# An antibody Fv against a DUF504 protein

The target was a DUF504 domain-containing protein from the TACK group: MRKRKTQEVISKALYADDPHLYTVLYRDYDQLVEESLLTFLEKEIPAHRIVAIYRDGVIVYRKGERL

The starting Fv, numbered sequentially along its heavy (H:) and light (L:) chains, was: VH: QVQLVQSGAEVKKPGSSVKVSCKASGGKFIKWTFSWVRQAPGQGLEWMGWIMVIERETNYAQKFQGRVIITADESSNTAYMELNSLKSEDTAVYYCAKPFSEKYSEIVIYYMSQLDIWGQGTMVTVSS VL: DIVLTQTPLSLPVSLGDQASISCRSSQSVLNSNGNNLLHWYLQKPGQSPKLLIYKASNRASGVPDRFSGSGSGTDFTLKISRVEAEDLGVYFCSQVVQGPYYTFGAGTKLELK

Predicted starting complex, target first:
Amino acid sequence: MRKRKTQEVISKALYADDPHLYTVLYRDYDQLVEESLLTFLEKEIPAHRIVAIYRDGVIVYRKGERL
Amino acid sequence: QVQLVQSGAEVKKPGSSVKVSCKASGGKFIKWTFSWVRQAPGQGLEWMGWIMVIERETNYAQKFQGRVIITADESSNTAYMELNSLKSEDTAVYYCAKPFSEKYSEIVIYYMSQLDIWGQGTMVTVSS
Amino acid sequence: DIVLTQTPLSLPVSLGDQASISCRSSQSVLNSNGNNLLHWYLQKPGQSPKLLIYKASNRASGVPDRFSGSGSGTDFTLKISRVEAEDLGVYFCSQVVQGPYYTFGAGTKLELK
Repeated sequence: MRKRKTQEVISKALYADDPHLYTVLYRDYDQLVEESLLTFLEKEIPAHRIVAIYRDGVIVYRKGERL
Repeated sequence: QVQLVQSGAEVKKPGSSVKVSCKASGGKFIKWTFSWVRQAPGQGLEWMGWIMVIERETNYAQKFQGRVIITADESSNTAYMELNSLKSEDTAVYYCAKPFSEKYSEIVIYYMSQLDIWGQGTMVTVSS
Repeated sequence: DIVLTQTPLSLPVSLGDQASISCRSSQSVLNSNGNNLLHWYLQKPGQSPKLLIYKASNRASGVPDRFSGSGSGTDFTLKISRVEAEDLGVYFCSQVVQGPYYTFGAGTKLELK
């Protein structure tokens, strides 16, 4: 089973950090939406729609970025 | 308040290139999409292409494929449009424009289609 | 490409008149999530275009309530309930239903009789 970088960041946020510091920027049809990680997870949005994840306003995941 | 300030007017010869800049202020540049729209004298609006900065995704109108290059420099919060192989019919005002964003409660929406903020326009004149 | 046809191309009015501008699309501009991706702009002489109405019927911030948009699918209307001098200029409709490819109508010039 292929493991995404988003899954690693989300697992770290939930398990090893404070998830309330995290926001997710994702593609939603004709718009980008940014909201808390916890609210995003409740919506069951496919992970491939995630464009970026922020911790306390600092980017920790960007789609297509090698880090 | 978001502002888009474009580079100054240019006079070019046929066969040359022009690169117009669009400097953004007052917001989160990386999260924005920028469109370029031109208007020949006395004519309507013509969309040329756009860039989604965070995804580094560009899309061009078919008429301009192969001649237009749209880029963004995140360090200077500046979008660029370069038009190559200029012809006299490329004489126009070139606008950069971006959709607005909307915040309510804990959600921010960055629209991608409705162009709310426009630059002042850059006149490009192509003549021999 | 989706073609937008505006009628009329020129609309002479007196101040205080009602005005109605039509935009017809060659294909539906209704996207898969139920939004009509049809927008209206006003360009006053010597100025950049200004967004008036987005997604067919939503007024942009700061746009007076005398402006209203309606329609769905292929047929759209912009109405001005009482024309004021500041409303004179060229009105454009636009669409972007399939990805990022904008098209614009040819414009309707709202001008004094």

All structures here were modeled, and every effect on binding is a prediction drawn from them, not a measurement.

## Around Asp30 and Gln31

The first variant changed H:tyrosine 111 to phenylalanine and L:asparagine 33 to aspartate, and predicted binding went down relative to the starting design, the initial reference. In CDR-H3, H:Tyr111 had packed on the target's Gln31 (target residues carry no prefix), which phenylalanine only grazed. In CDR-L1, L:Asp33 lost the asparagine's contact with Tyr29. Either loss could have been responsible.

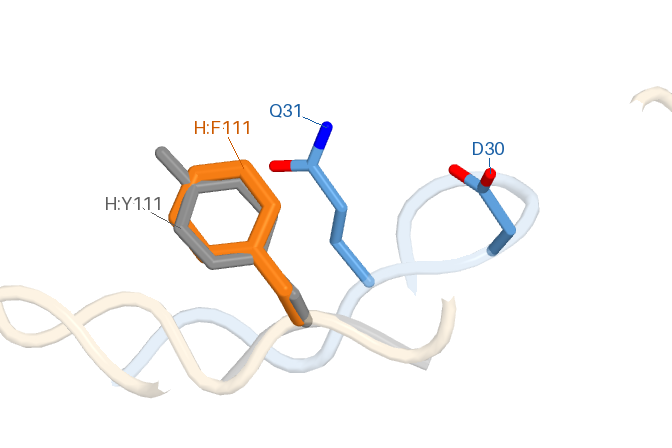
H:tyrosine 111 to phenylalanine near Asp30 and Gln31, with the old side chain gray, the new one orange and target residues blue. Dashes in these pictures mark polar contacts in a single prediction; only those that persist from model to model count as bonds in the text.

Predicted affinity following L:leucine 37 to threonine was essentially unchanged. This CDR-L1 leucine had rested against Asp30; the shorter threonine made no lasting contact, while H:Met112 gained packing on Leu32.

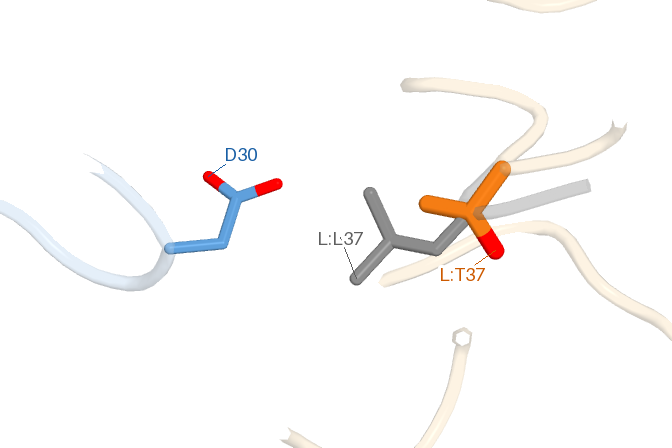
L:leucine 37 to threonine, with Asp30.

The L:leucine 37 to alanine variant was modeled to engage the target about as strongly as the reference did. The Asp30 contact vanished again, with nothing gained, suggesting that leucine against a charged loop residue had contributed little. Neither replacement was kept.

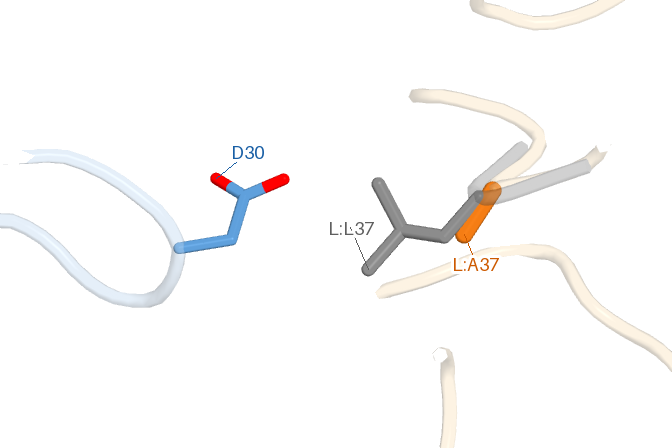
L:leucine 37 to alanine, with Asp30.

## CDR-H2 and Arg27

When H:glutamate 55 was changed to leucine and L:asparagine 33 to tyrosine, predicted affinity fell. H:Leu55 still packed on Val51 and reached Lys63, but could not reproduce the glutamate's salt bridge with Arg27. L:Tyr33 kept the Tyr29 contact and added a hydrogen bond to Asp28. The lost charge pair was a plausible cause, though it was not isolated.

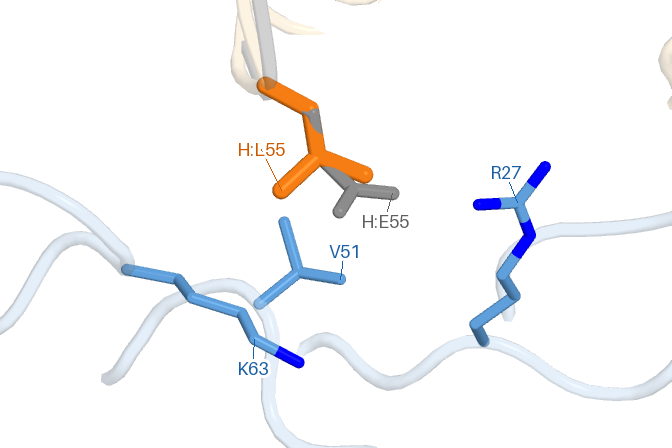
H:glutamate 55 to leucine, with Arg27, Val51 and Lys63.

With H:isoleucine 54 to tyrosine and H:glutamate 57 to glutamine, computed binding went down. The tyrosine preserved the isoleucine's contacts with Leu25, Val51 and Arg62, added packing on Ala52, Tyr54 and Ile59, and hydrogen-bonded to Tyr54. Neutral H:Gln57, however, gave up a salt bridge with Arg27. A wider footprint did not make the pair favorable.

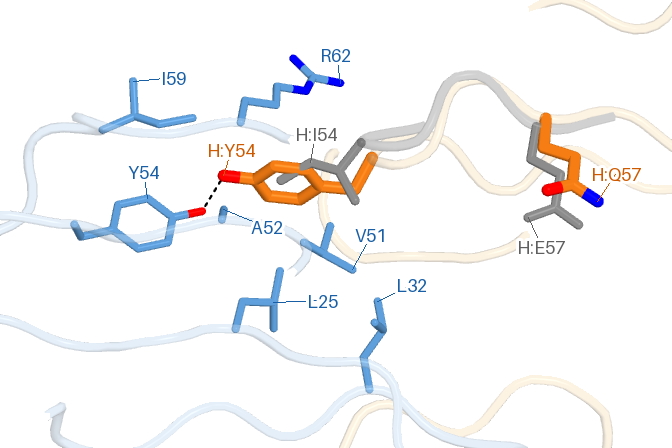
H:isoleucine 54 to tyrosine and H:glutamate 57 to glutamine, with Leu25, Val51, Tyr54 and Arg62.

## CDR-H3 along the target strand

Predicted affinity after H:tyrosine 110 to asparagine and H:tyrosine 111 to phenylalanine was far lower. H:Tyr110 had packed on Leu25 and Leu32, paired its backbone with Leu32 and hydrogen-bonded to Glu34; asparagine merely lay against Gln31. H:Ile109 now paired with Leu32 and H:Phe111 with Asp30, while H:Val108 lost its backbone bond to Glu34. The loop appeared to have slipped out of register.

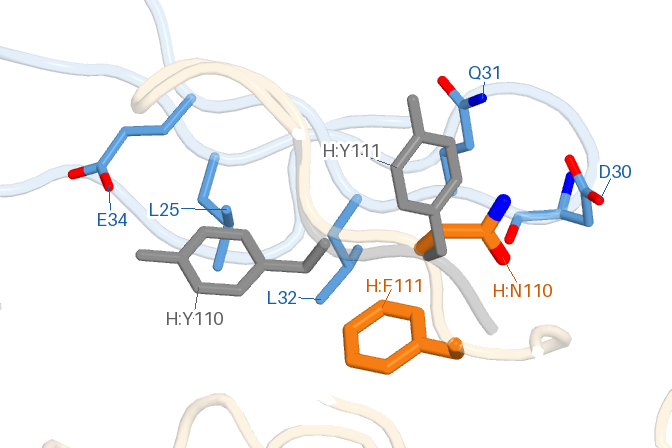
H:tyrosine 110 to asparagine and H:tyrosine 111 to phenylalanine, with Leu25, Gln31, Leu32 and Glu34.

The variant combining H:glutamate 106 to aspartate with H:tyrosine 111 to glycine was predicted to bind more strongly, and became the reference. The glutamate had only brushed Glu34, Glu35 and Ser36, whereas the shorter aspartate hydrogen-bonded to Ser36. Glycine surrendered most of the packing on Gln31. H:Ile30 and H:Val53 also lost contacts with Arg62, and H:Met112 its backbone bond to Asp30. A better-placed carboxylate or a more flexible loop may have outweighed these losses, but the two were not separated.

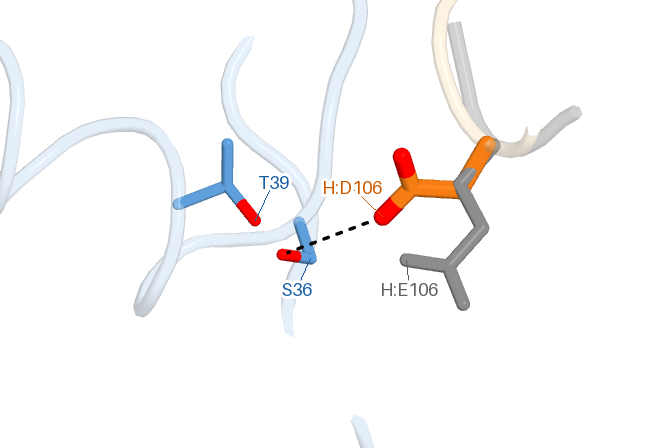
H:glutamate 106 to aspartate, with Ser36 and Thr39.

On changing H:isoleucine 109 to alanine and H:tyrosine 110 to valine, modeled affinity fell sharply. Alanine lost the packing on Gln31. Valine maintained the backbone bond with Leu32 but none of the tyrosine's side-chain contacts, suggesting that backbone pairing alone was insufficient.

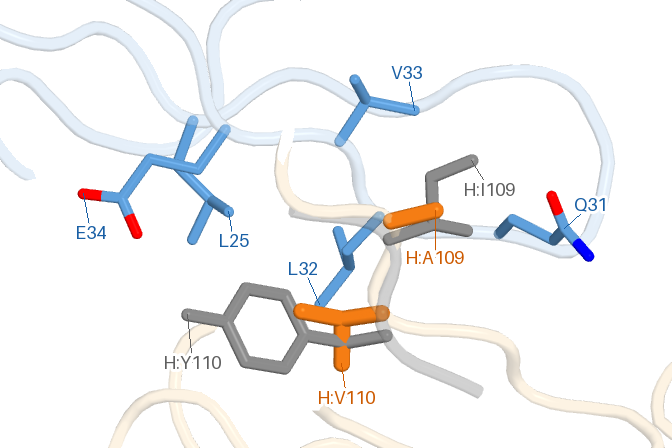
H:isoleucine 109 to alanine and H:tyrosine 110 to valine, with Leu25, Gln31, Leu32 and Glu34.

For H:isoleucine 109 to threonine, predicted binding went down. Threonine still packed on Gln31 and added Val33, and H:Ile30 regained Arg62, but H:Asp106 lost its hydrogen bond to Ser36. The smaller side chain may have let the loop settle differently.

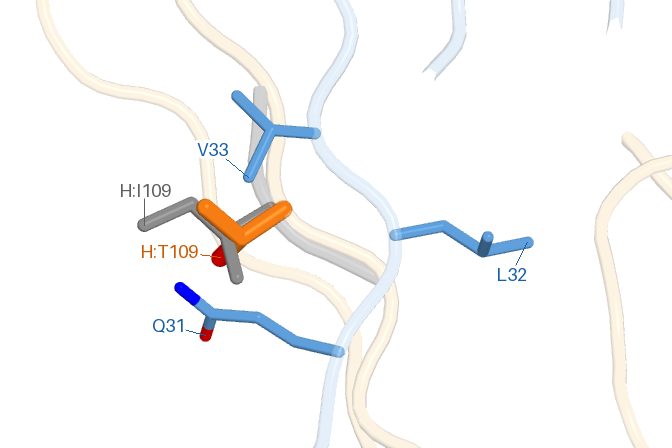
H:isoleucine 109 to threonine, with Gln31, Leu32 and Val33.

## CDR-H1 and Glu34

Computed affinity following H:lysine 31 to leucine was much lower. The lysine had formed a salt bridge with Glu34 and packed on Tyr54; leucine touched Leu25 instead. H:Ile54 gained packing on Leu32 and H:Tyr110 on Glu34, while H:Met112 left Asp30. Added packing apparently could not replace a positive partner for Glu34.

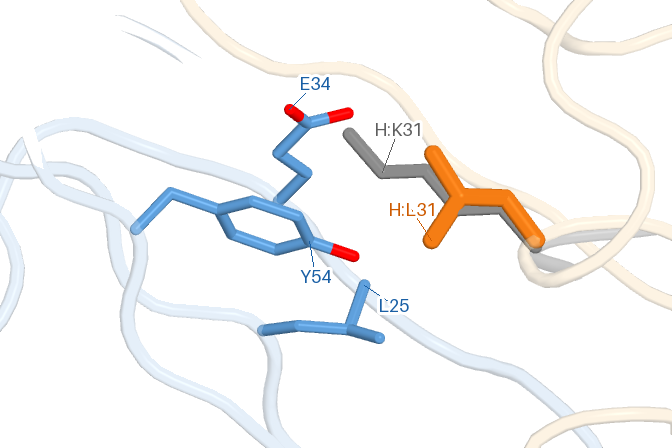
H:lysine 31 to leucine, with Leu25, Glu34 and Tyr54.

The variant pairing H:lysine 31 to leucine with H:methionine 112 to phenylalanine was expected to bind less strongly than the reference. The salt bridge was again missing, but H:Phe112 held the Asp30 contact. That may explain why the decline was milder than with the leucine alone.

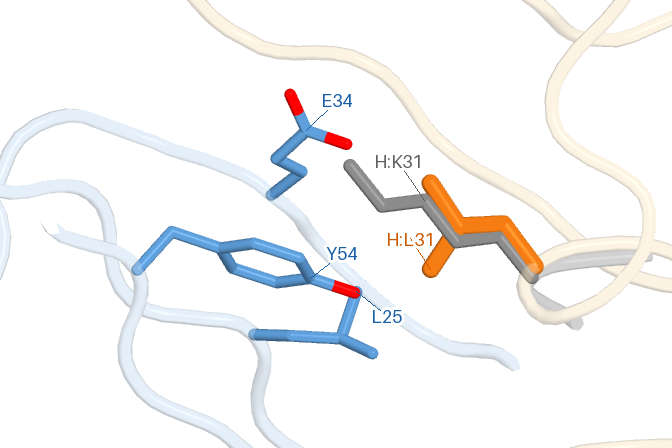
H:lysine 31 to leucine, with Leu25, Glu34 and Tyr54.

## The light-chain rim

With L:asparagine 33 changed to histidine, predicted affinity held roughly steady. In this reference the asparagine no longer touched the target consistently, and neither did histidine.

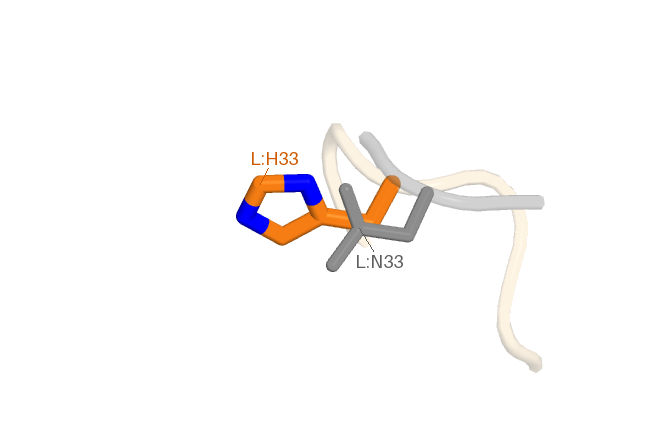
L:asparagine 33 to histidine, with no target residue near enough to draw.

For L:proline 100 to isoleucine, modeled binding stayed about where it was. This CDR-L3 proline had only skimmed Asp30, so isoleucine's lack of a stable contact probably cost little. Neither light-chain substitution was adopted.

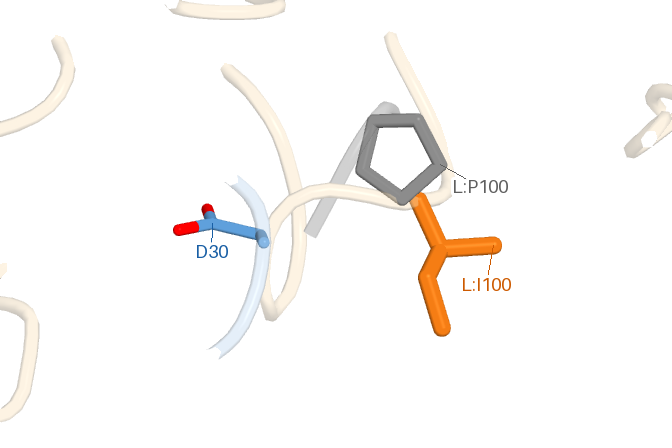
L:proline 100 to isoleucine, with Asp30.

## CDR-H3 from Glu35 to Asp28

Predicted affinity after H:isoleucine 107 to threonine was higher, and this variant became the reference. Isoleucine had simply packed on Glu35. Threonine, also branched but bearing a hydroxyl, kept that packing and added a hydrogen bond, a likely better match for a carboxylate. H:Asp106 gained a bond to the Ser36 backbone, although its charge now lay close to that of Glu35.

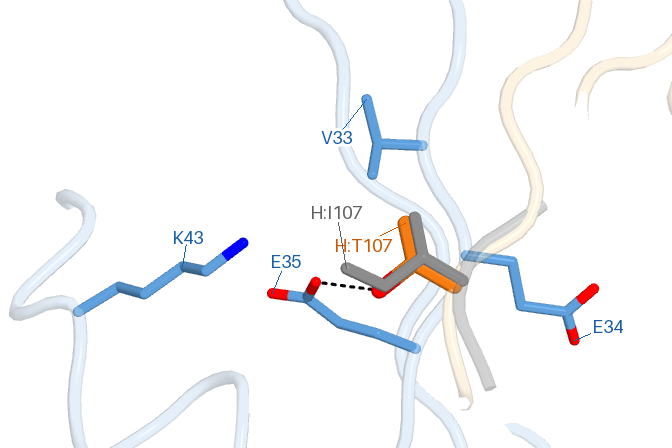
H:isoleucine 107 to threonine, with Val33, Glu34, Glu35 and Lys43.

The H:isoleucine 109 to arginine variant was computed to bind about as strongly as the reference, and was not kept. Arginine retained the packing on Gln31 and added a hydrogen bond to it, a contact with Val33 and a salt bridge with Asp28. The contacts did not explain the absence of a gain; desolvating and ordering a long, charged side chain may have offset them.

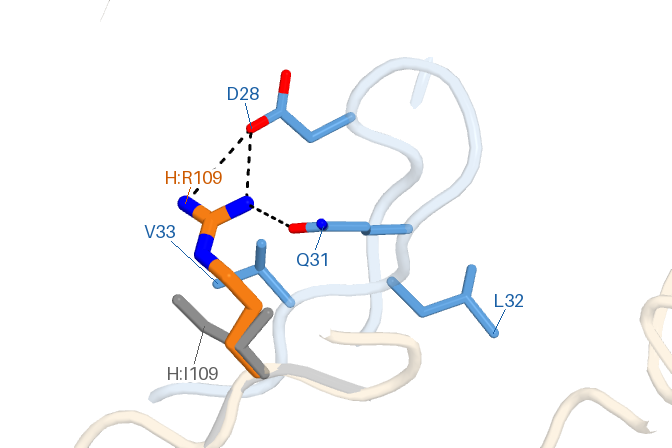
H:isoleucine 109 to arginine, with Asp28, Gln31 and Val33.

When H:tyrosine 110 alone was changed to serine, predicted affinity fell steeply. The backbone bond with Leu32 survived, but the packing on Leu25 and Leu32 and the hydrogen bond to Glu34 disappeared. New packing by H:Lys31 on Glu34 and H:Ile54 on Leu25 did not compensate. A hydroxyl was apparently of little use without the ring to position it and cover the leucines.

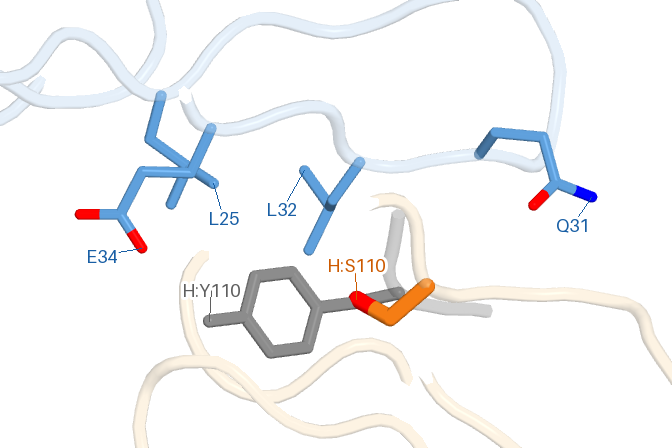
H:tyrosine 110 to serine, with Leu25, Leu32 and Glu34.

## The hydrophobic patch and its charged border

For H:isoleucine 54 to tyrosine on its own, computed binding went down sharply. Isoleucine had packed on Leu32, Val51 and Arg62, with a backbone hydrogen bond to Arg62. Tyrosine reached Leu25 and Ala52 but lost Leu32 and that bond. Both variants carrying this ring fared worse, suggesting that it fitted the patch poorly even when, as earlier, the bond survived.

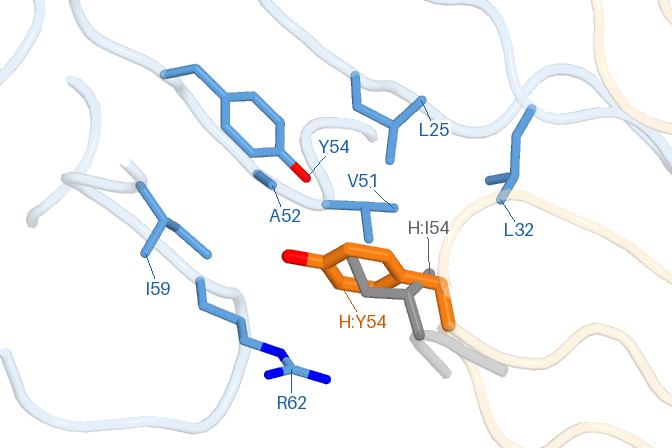
H:isoleucine 54 to tyrosine, with Leu25, Leu32, Val51, Ala52 and Arg62.

Predicted affinity following H:glutamate 57 to aspartate and H:tyrosine 110 to lysine was far lower. Modeling gave no reliable bound arrangement, so new contacts could not be assigned. Losing the tyrosine ring was a likely cause, given the serine variant, but shortening a partner of Arg27 may also have mattered.

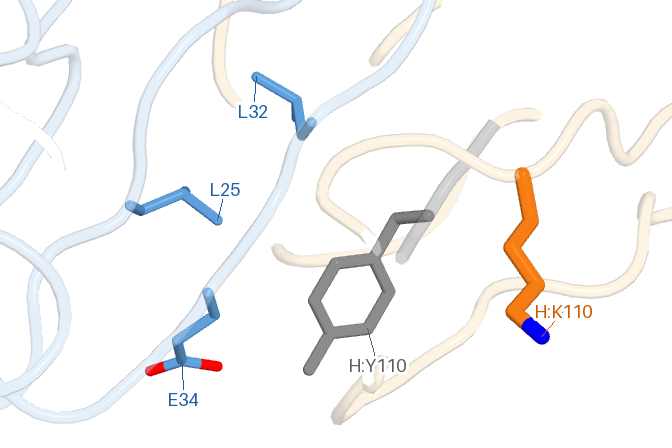
H:tyrosine 110 to lysine, laid onto the earlier design's pose, with Leu25, Leu32 and Glu34.

## What the target wants from a binder

The best design carried H:glutamate 106 to aspartate, H:isoleucine 107 to threonine and H:tyrosine 111 to glycine. It was predicted to bind better than the start, with a confidently modeled interface: VH: QVQLVQSGAEVKKPGSSVKVSCKASGGKFIKWTFSWVRQAPGQGLEWMGWIMVIERETNYAQKFQGRVIITADESSNTAYMELNSLKSEDTAVYYCAKPFSEKYSDTVIYGMSQLDIWGQGTMVTVSS VL: DIVLTQTPLSLPVSLGDQASISCRSSQSVLNSNGNNLLHWYLQKPGQSPKLLIYKASNRASGVPDRFSGSGSGTDFTLKISRVEAEDLGVYFCSQVVQGPYYTFGAGTKLELK

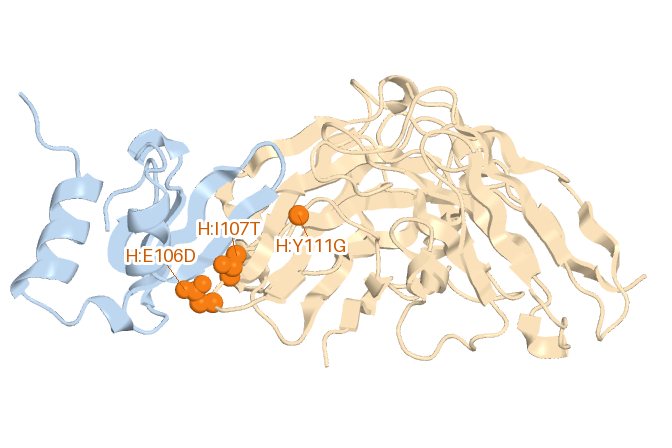
The final complex, with the target pale blue, the binder pale orange and side chains differing from the start as orange spheres.

The predictions favored a heavy-chain interface built on backbone pairing of H:Val108 with Glu34 and H:Tyr110 with Leu32. They favored tyrosine at H:110 to cover Leu25 and Leu32, a branched aliphatic side chain at H:54 against Val51, and lysine at H:31 opposite Glu34. Small polar residues suited H:106 and H:107, beside Glu35, Ser36 and Thr39. Glutamates at H:55 and H:57 appeared worth keeping for Arg27, though neither was tested alone.

H:109 accepted isoleucine or arginine better than threonine, H:111 accommodated glycine, and the light-chain positions tested singly mattered little. The predictions argued against removing the ring at H:110, introducing one at H:54, or trading salt bridges for hydrophobic contact.